# Editing a nanobody against a YraN family protein

A phenylalanine at the very end of the target chain lay against the framework and loops of the starting nanobody. The target was a YraN family protein from Litorivivens sp., possibly a single domain of it, and the binder was a 117-residue VHH.

Target sequence: MARKVRIISRNFRSRFGEIDLIGYHRQELVFFEVRFRRHQHYGGAAMSVDRRKQQRLLKTAQFYLTANPDAQTKPCRFDVLAITLDNSQLEYTWYKAAFTATDIYPDAF

Starting nanobody: EVQLVESGGGLVQPGGSLRLSCAASGGTIYSSRVGWFRQAPGKEREFVAAILWSFGYTAYADSVKGRFTISADNSKNTAYLQMNSLKPEDTAVYYCAKATVYSGADWGQGTLVTVSS

Predicted starting complex, target first:
């Protein structure tokens, strides 16, 4: 199945924030937010990345793109990887395109 | 250094349409935040619309939502603002801007849009 992700960076930091994982999936550059939980996911938790966190992630992603010109022509997205420890077993859920920053820095210019 | 050149402004009747262009050179707009701002005489410059093409994100001021559409053509390194259902209050000099990662923005020279009956 074409779910293979090639991870190219872990814990990428900028003065604006940190991105947990960066990788390629099907010609797209994906910026991952990894979330750890001890209990089952309660509804739309992947969609709960707050606006301040989204803005920090977007700025950090753009910092990555500035530092890595070869990546500047790829379509980009943000995903969430939710990891739950349930009955001593690790379960994960991959939420693709988990948020869209529809208010993309109107005041950031 | 990035250069931005706006074009497409002019005089139009209320209810009419215009398409503004912002051609960039010296750097790609694909992975950059590109926006349109406007300034009417005696008023502060205000946000109109922005695009971050690589993520497929757009944003609009409430006053233009539904009437204006921002887009980009990466092959031409050009951003566009399609302005429909124009009103007299849309009269302003329209500026294209490309945000930098660190601070500030690169700005175009502006193009005048006049909506008058």
């Amino acid at each position: 199945m074409a779910r293979k992700v090639r991870i190219i960076s872990r814990n990428f930091r900028s003065r604006f924030g940190e991105i947990d994982l960066i990788g390629y999936h099907r010609q797209e550059l994906v910026f991952f937010e990894v979330r750890f939980r001890r209990h089952q996911h309660y509804g739309g938790a992947a969609m709960s990345v707050d606006r301040r966190k989204q803005q920090r992630l977007l700025k950090t992603a753009q910092f990555y793109l500035t530092a890595n010109p070869d990546a500047q022509t790829k379509p980009c997205r943000f995903d969430v990887l939710a990891i739950t420890l349930d009955n001593s077993q690790l379960e994960y859920t991959w939420y693709k395109a988990a948020f869209t920053a529809t208010d993309i820095y109107p005041d950031a210019f | 250094e990035v250069q931005l050149v706006e074009s497409g402004g002019g005089l139009v009747q209320p209810g009419g349409s215009l398409r503004l262009s912002c051609a960039a050179s010296g750097g790609t707009i694909y992975s950059s935040r590109v926006g349109w701002f406007r300034q009417a005489p005696g008023k502060e410059r205000e946000f109109v619309a922005a695009i971050l093409w690589s993520f497929g994100y757009t944003a609009y001021a409430d006053s233009v939502k539904g009437r204006f559409t921002i887009s980009a053509d990466n092959s031409k390194n050009t951003a566009y603002l399609q302005m429909n259902s124009l009103k007299p209050e849309d009269t302003a000099v329209y500026y294209c801007a490309k945000a930098t990662v660190y601070s500030g923005a690169d700005w175009g020279q502006g193009t005048l849009v006049t909506v008058s009956s």

All structures and binding effects described here came from prediction, and none was measured in a laboratory. Residues are numbered sequentially along each chain, without an antibody numbering scheme.

At the start, that terminal residue, target F109, touched binder R33, F37, A50, A97 and A99. In the binder's CDR2, F55 sat among target F31, L58, L65, C76 and F78, while S54 made a backbone-to-backbone hydrogen bond with target C76. Each variant was built on the best design so far, called the working design, and compared with it.

## 1. L52M/G56K

Variant L52M/G56K had a higher predicted affinity for the target than the starting design. Both edits were in CDR2. Binder L52 had rested on target L58, and the longer, more flexible methionine kept that contact while also reaching target Y105. G56 had made no lasting contact, whereas K56 formed a salt bridge with E28 on a target strand. Binder F55 also picked up target A61.

Either the wider nonpolar contact or the charge pair could explain the gain, since they arrived together. Both edits were carried forward.

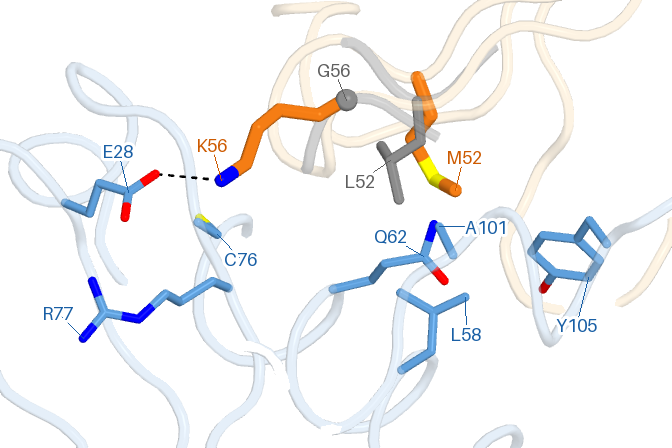
L52M and G56K near target E28, L58 and Y105, with old side chains in gray, new ones in orange and target residues in blue. Only one of the repeated predictions is pictured each time, with dashes for its possible hydrogen bonds; the discussion ignores those that don't recur across predictions.

## 2. Y57V/Y102D

Binding to the target under Y57V/Y102D was predicted to be impaired. Binder Y57, in CDR2, had lain against target A101, T102 and Y105 and hydrogen-bonded to the backbone of Y105 and D107. Valine touched only target I104. In CDR3, Y102 had covered target R15, F16 and F63, while aspartate made just a backbone hydrogen bond to R15.

The binder also shifted on the target, gaining some contacts and losing others, including that of binder M52 with target Y105. Replacing two broad aromatic rings with small side chains probably cost too much packing, though their shares could not be separated. Neither edit was kept.

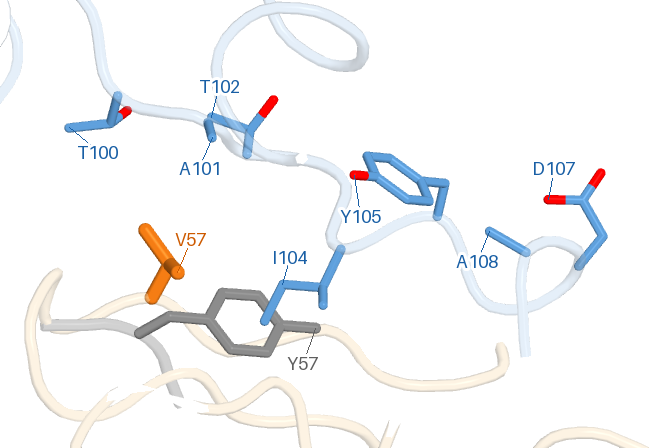
Y57V beside target A101, T102, I104, Y105 and D107.

## 3. Y57E

With Y57E engineered into the binder, the target was expected to find it a much looser partner. Glutamate touched target T100 and A101 and hydrogen-bonded to T102 and the backbone of A101, but it gave up the tyrosine's contacts with Y105 and D107. As in variant 2, binder T28 lost its hydrogen bond to target Q72, F47 left target A108, and M52 left target Y105.

New hydrogen bonds did not make up for the ring. Together with the valine result, this suggested that tyrosine's reach and flat surface helped hold the target's tail against the binder. Y57 stayed.

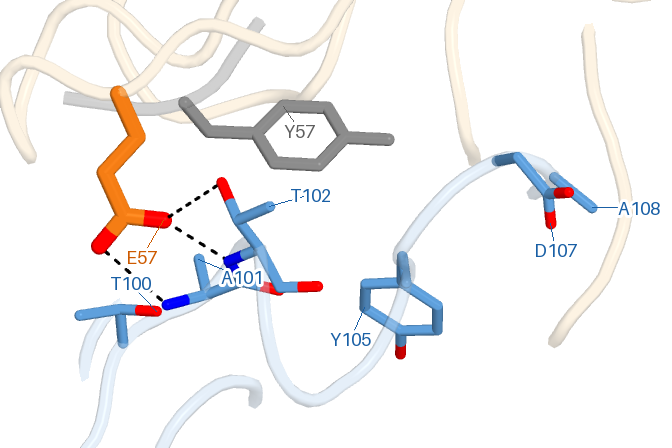
Y57E with target T100, A101, T102, Y105 and D107.

## 4. Y30S/S31D

Introduced into the binder, Y30S/S31D was a large setback for modelled binding. In CDR1 of the working design, Y30 touched target Q72, and S31 lay against target L65 with a backbone hydrogen bond to Q62.

The variant could not be placed reliably on the target, so there were no new contacts to read. Serine may have offered too little surface at position 30, or a charged aspartate may have been unwelcome beside the leucine. The pair was discarded.

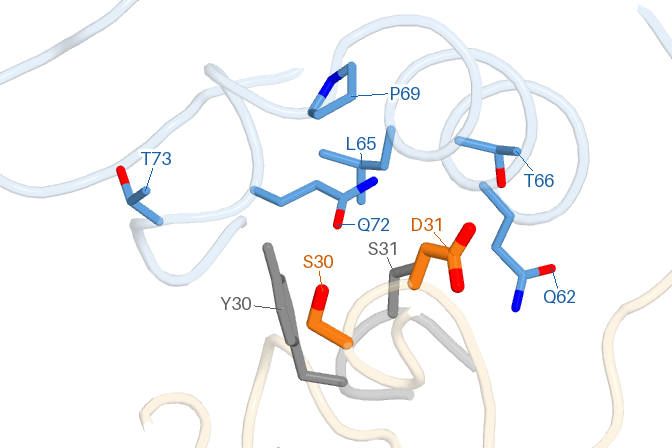
Y30S/S31D laid onto the earlier design's pose, near target Q62, L65 and Q72.

## 5. Y30V

For variant Y30V, predicted target affinity was higher than that of the working design. Valine touched target Q72 just as tyrosine had, and binder N74, in the framework, gained a hydrogen bond to the Q72 backbone.

The aromatic ring was evidently dispensable here. A compact nonpolar side chain may have let the neighboring framework settle closer to the target. Y30V joined the working design.

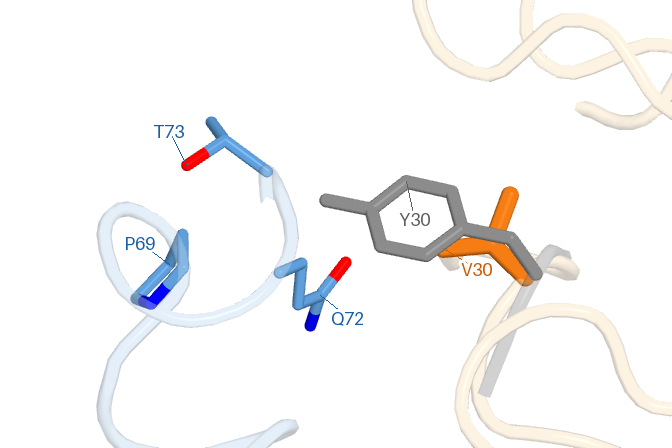
Y30V next to target P69, Q72 and T73.

## 6. F55L

Under F55L, computed binding to the target was severely impaired. Binder F55 had filled a largely hydrophobic pocket between a target helix (L58, A61, Q62, L65) and a strand (C76, F78). With leucine there, the prediction settled on no dependable arrangement of the complex.

Leucine is also hydrophobic, but it is smaller and branched, so the pocket probably depended on the size and flat shape of the phenyl ring. F55 was retained.

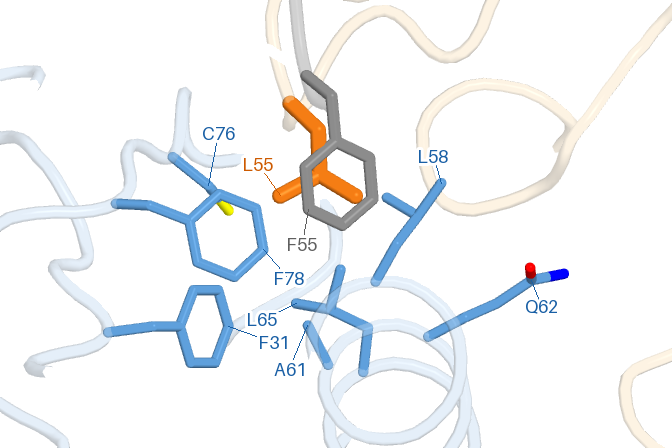
F55L among target F31, L58, A61, Q62, L65, C76 and F78.

## 7. M52I

The target was predicted to find a binder carrying M52I a looser partner. Methionine had spanned target L58 and Y105, whereas isoleucine touched only Y105. Nearby, binder F55 lost its contact with target Q62.

Isoleucine branches close to the backbone and reaches less far, which probably kept it from bridging the helix and the tail. The earlier leucine had likewise reached only one side. M52 remained.

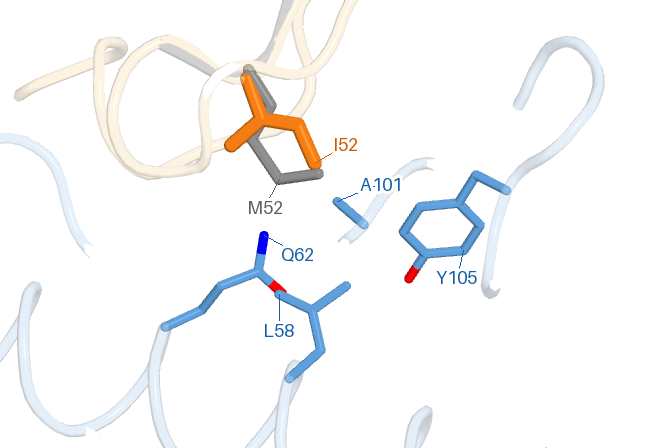
M52I with target L58, Q62 and Y105.

## 8. T28D/R33Q

T28D/R33Q dealt a major setback to predicted binding. In CDR1, binder T28 had both touched and hydrogen-bonded to target Q72, while R33 had lain against target Y105 and F109. No trustworthy binding geometry emerged for the variant.

Arginine's long chain and flat, charged tip suit aromatic neighbors, and glutamine may have been a poor stand-in. The aspartate could equally have disturbed the contact with target Q72. Both edits were dropped.

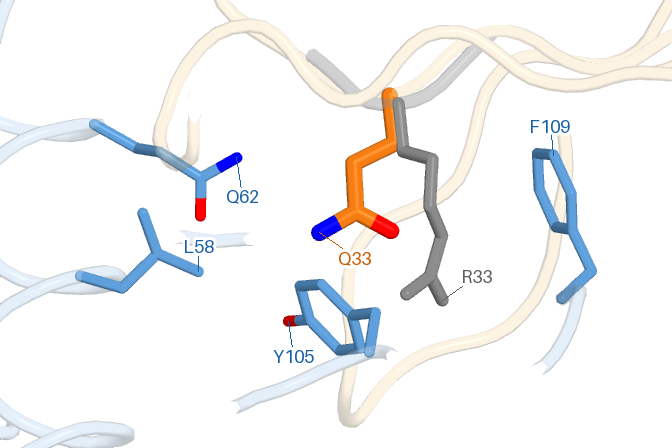
R33Q laid onto the earlier design's pose, near target Y105 and F109.

## 9. S31N/R33W

Variant S31N/R33W showed far lower computed affinity than the working design. Asparagine kept the serine's contacts with target Q62 and L65. Tryptophan kept the arginine's contacts with target Y105 and F109 and added L58, A101 and A108. Elsewhere, binder M52 traded target Y105 for Q62, W53 left target T73, and T28 lost its hydrogen bond to target Q72.

The bulky indole may have displaced its neighbors, although neither edit was tested alone. More contact at one position did not mean a better interface, and the working design was unchanged.

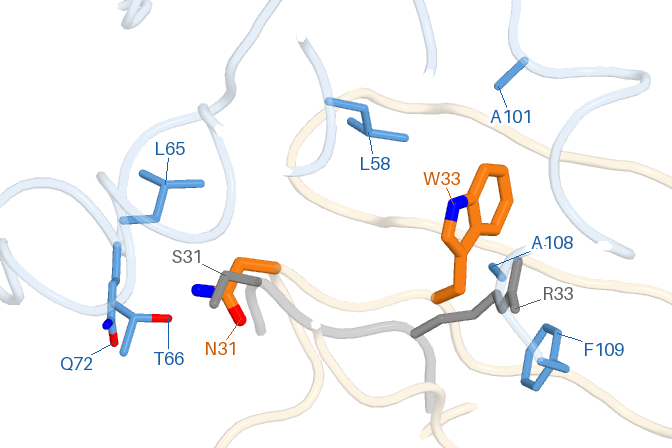
S31N and R33W with target L58, L65, A101, A108 and F109.

## 10. S31H

Predicted binding to the target was preserved under S31H. Histidine retained the backbone hydrogen bond to target Q62 and the contact with L65. It also leaned on Q62 and hydrogen-bonded to target T66, but binder N74 lost its bond to the target Q72 backbone.

The gains and the loss may have cancelled. Position 31 had room for this larger side chain, but with no clear benefit S31 stayed.

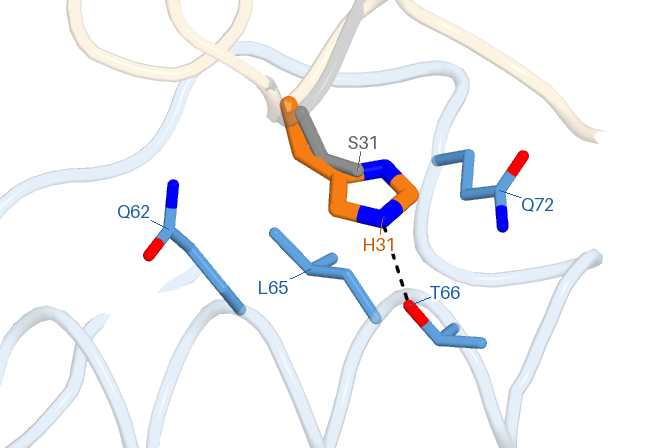
S31H beside target Q62, L65, T66 and Q72.

## 11. K98W

Engineering in K98W made the binder a looser partner for the target in the prediction. Binder K98, at the base of CDR3, had only grazed target F109, and tryptophan found no consistent contact. Binder R33 lost target Y105, N74 lost its hydrogen bond to target Q72, and Y102 exchanged target R15 for F63.

The effect was probably indirect, with the large ring altering how the loops sat. The edit was not adopted.

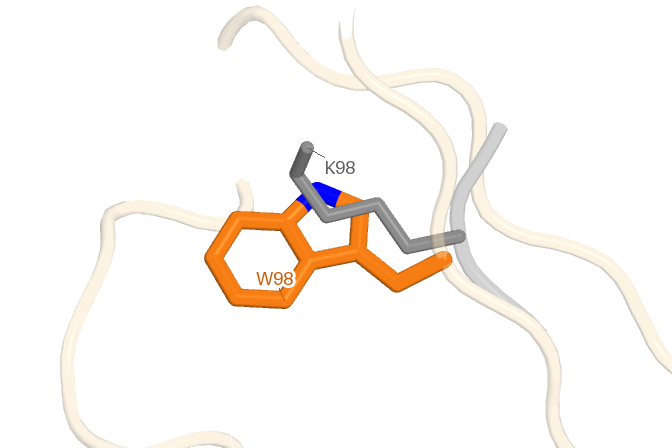
K98W, with no target residue close enough to be drawn.

## 12. V34L/G35D

Once introduced, V34L/G35D set back modelled binding. Both CDR1 residues had just brushed target F109, and neither replacement held a contact. Binder F37 and A99 lost their hold on F109, and R33 lost target Y105.

Glycine may have left room for the terminal phenylalanine, room that a charged aspartate would spoil. The larger leucine could also have shifted the surrounding fold. Neither edit was carried forward.

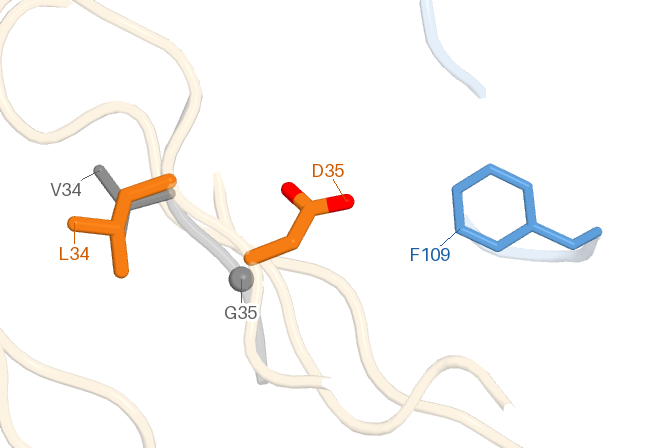
V34L and G35D near target F109.

## 13. V34T

With variant V34T, predicted affinity was similar to that of the working design. Threonine, like valine, made only glancing contact with target F109.

The two side chains have nearly the same size and branching, which probably explained why the added hydroxyl mattered so little. V34 was left in place.

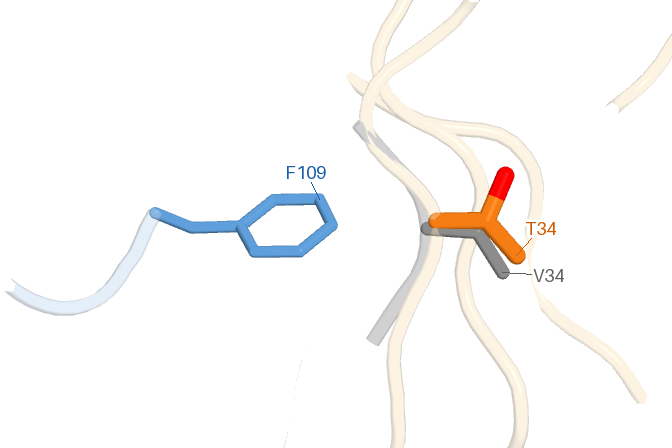
V34T near target F109.

## 14. A50N/F55Y

Binding under A50N/F55Y was expected to be badly impaired. In CDR2, binder A50 had touched target F109, and F55 had occupied the pocket around target L58, L65 and F78. The modelling gave no convincing placement for the variant.

Each edit put extra polar bulk against a nonpolar surface. Asparagine may have crowded target F109, or the tyrosine hydroxyl may have lacked space or a partner in the pocket. The cause remained unresolved, and both edits were set aside.

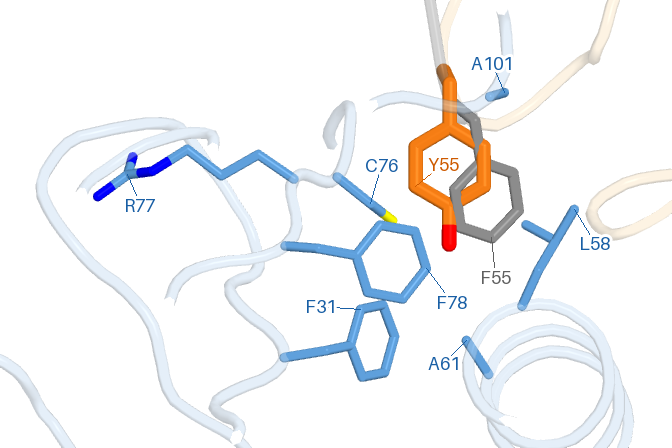
F55Y laid onto the earlier design's pose, among target F31, L58, A61, C76 and F78.

## 15. S32T/V101L

Given S32T/V101L, the binder was predicted to be a tighter partner for the target. Position 32, in CDR1, only skimmed target Q62 before and after. In CDR3, V101 had touched target F16, K59, Q62 and F63. Leucine kept Q62 and F63, left F16, reached T66, and engaged K59 through a backbone hydrogen bond instead of packing.

The longer side chain may have fitted better along the target helix. The visible changes were at binder position 101, but a contribution from T32 could not be excluded. Both edits entered the working design.

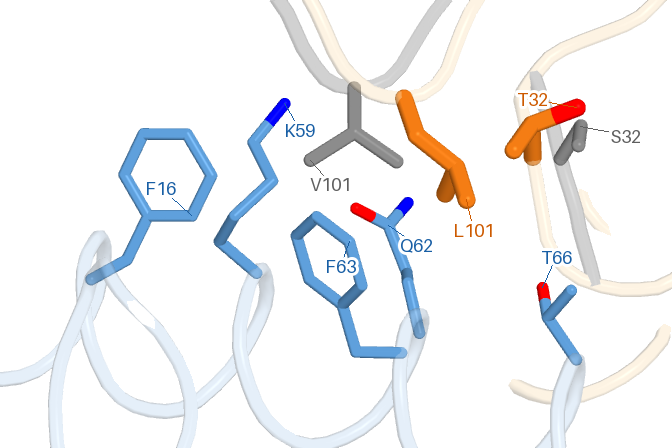
S32T and V101L with target F16, K59, Q62, F63 and T66.

## 16. M52I/S54W

Introduced together, M52I/S54W was a severe setback for computed binding. Binder M52 had bridged target L58 and Y105, and the backbone of S54 had paired with that of target C76. The variant had no reliably predicted position on the target.

M52I alone had done less harm in variant 7, on a slightly earlier design, so tryptophan probably added to the damage. Backbone pairing requires a close approach, which a bulky side chain could block. The pair was not kept.

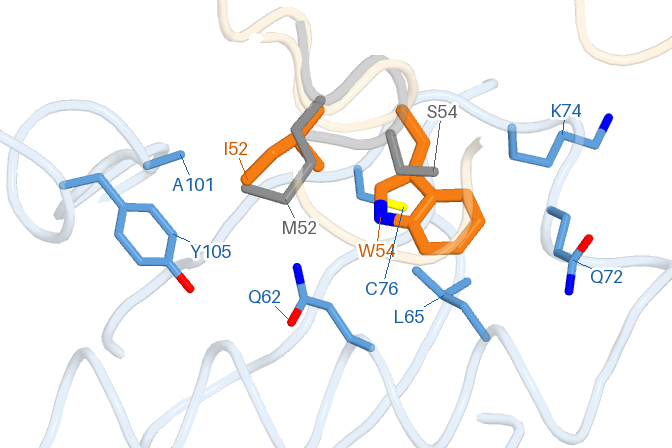
M52I and S54W near target Q62, L65, K74, C76 and Y105.

## The final design

The best design overall was variant 15, which carried Y30V/S32T/L52M/G56K/V101L. Its predicted binding was far better than that of the start, although the modelled interface was only moderately confident.

Final sequence: EVQLVESGGGLVQPGGSLRLSCAASGGTIVSTRVGWFRQAPGKEREFVAAIMWSFKYTAYADSVKGRFTISADNSKNTAYLQMNSLKPEDTAVYYCAKATLYSGADWGQGTLVTVSS

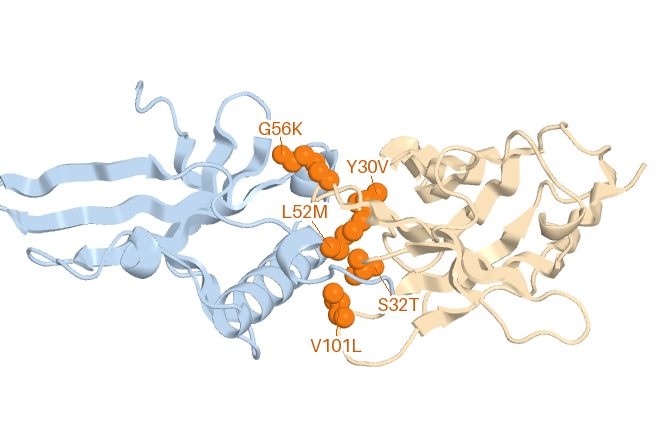
The whole final complex, with the target in pale blue, the binder in pale orange and side chains that differ from the start as orange spheres.

## What the target wants from a binder

The predictions favored an interface centered on CDR2. Binder position 55 called for phenylalanine in the pocket lined by target F31, L58, L65 and F78, and position 57 for tyrosine against the target's tail. Around them, the best design had a small serine at 54 pairing with target C76, a flexible methionine at 52 spanning target L58 and Y105, and a lysine at 56 facing target E28.

Target F109 appeared best accommodated by binder R33, F37 and A99, with small residues at 35 and 50. Toward the edges, the predictions favored valine at binder position 30 beside target Q72, leucine at 101 along the helix (tested only with T32), and keeping Y102 against target R15 and F16. Histidine at 31 and threonine at 34 were tolerated.

They argued against leucine at binder position 55, losing the ring at 57, isoleucine at 52 and tryptophan at 98. Paired edits also cast doubt on tryptophan at 33 or 54 and on added polar bulk beside target F109 or in the hydrophobic pocket. Extra contacts were not enough when a side chain disturbed those its neighbors already made.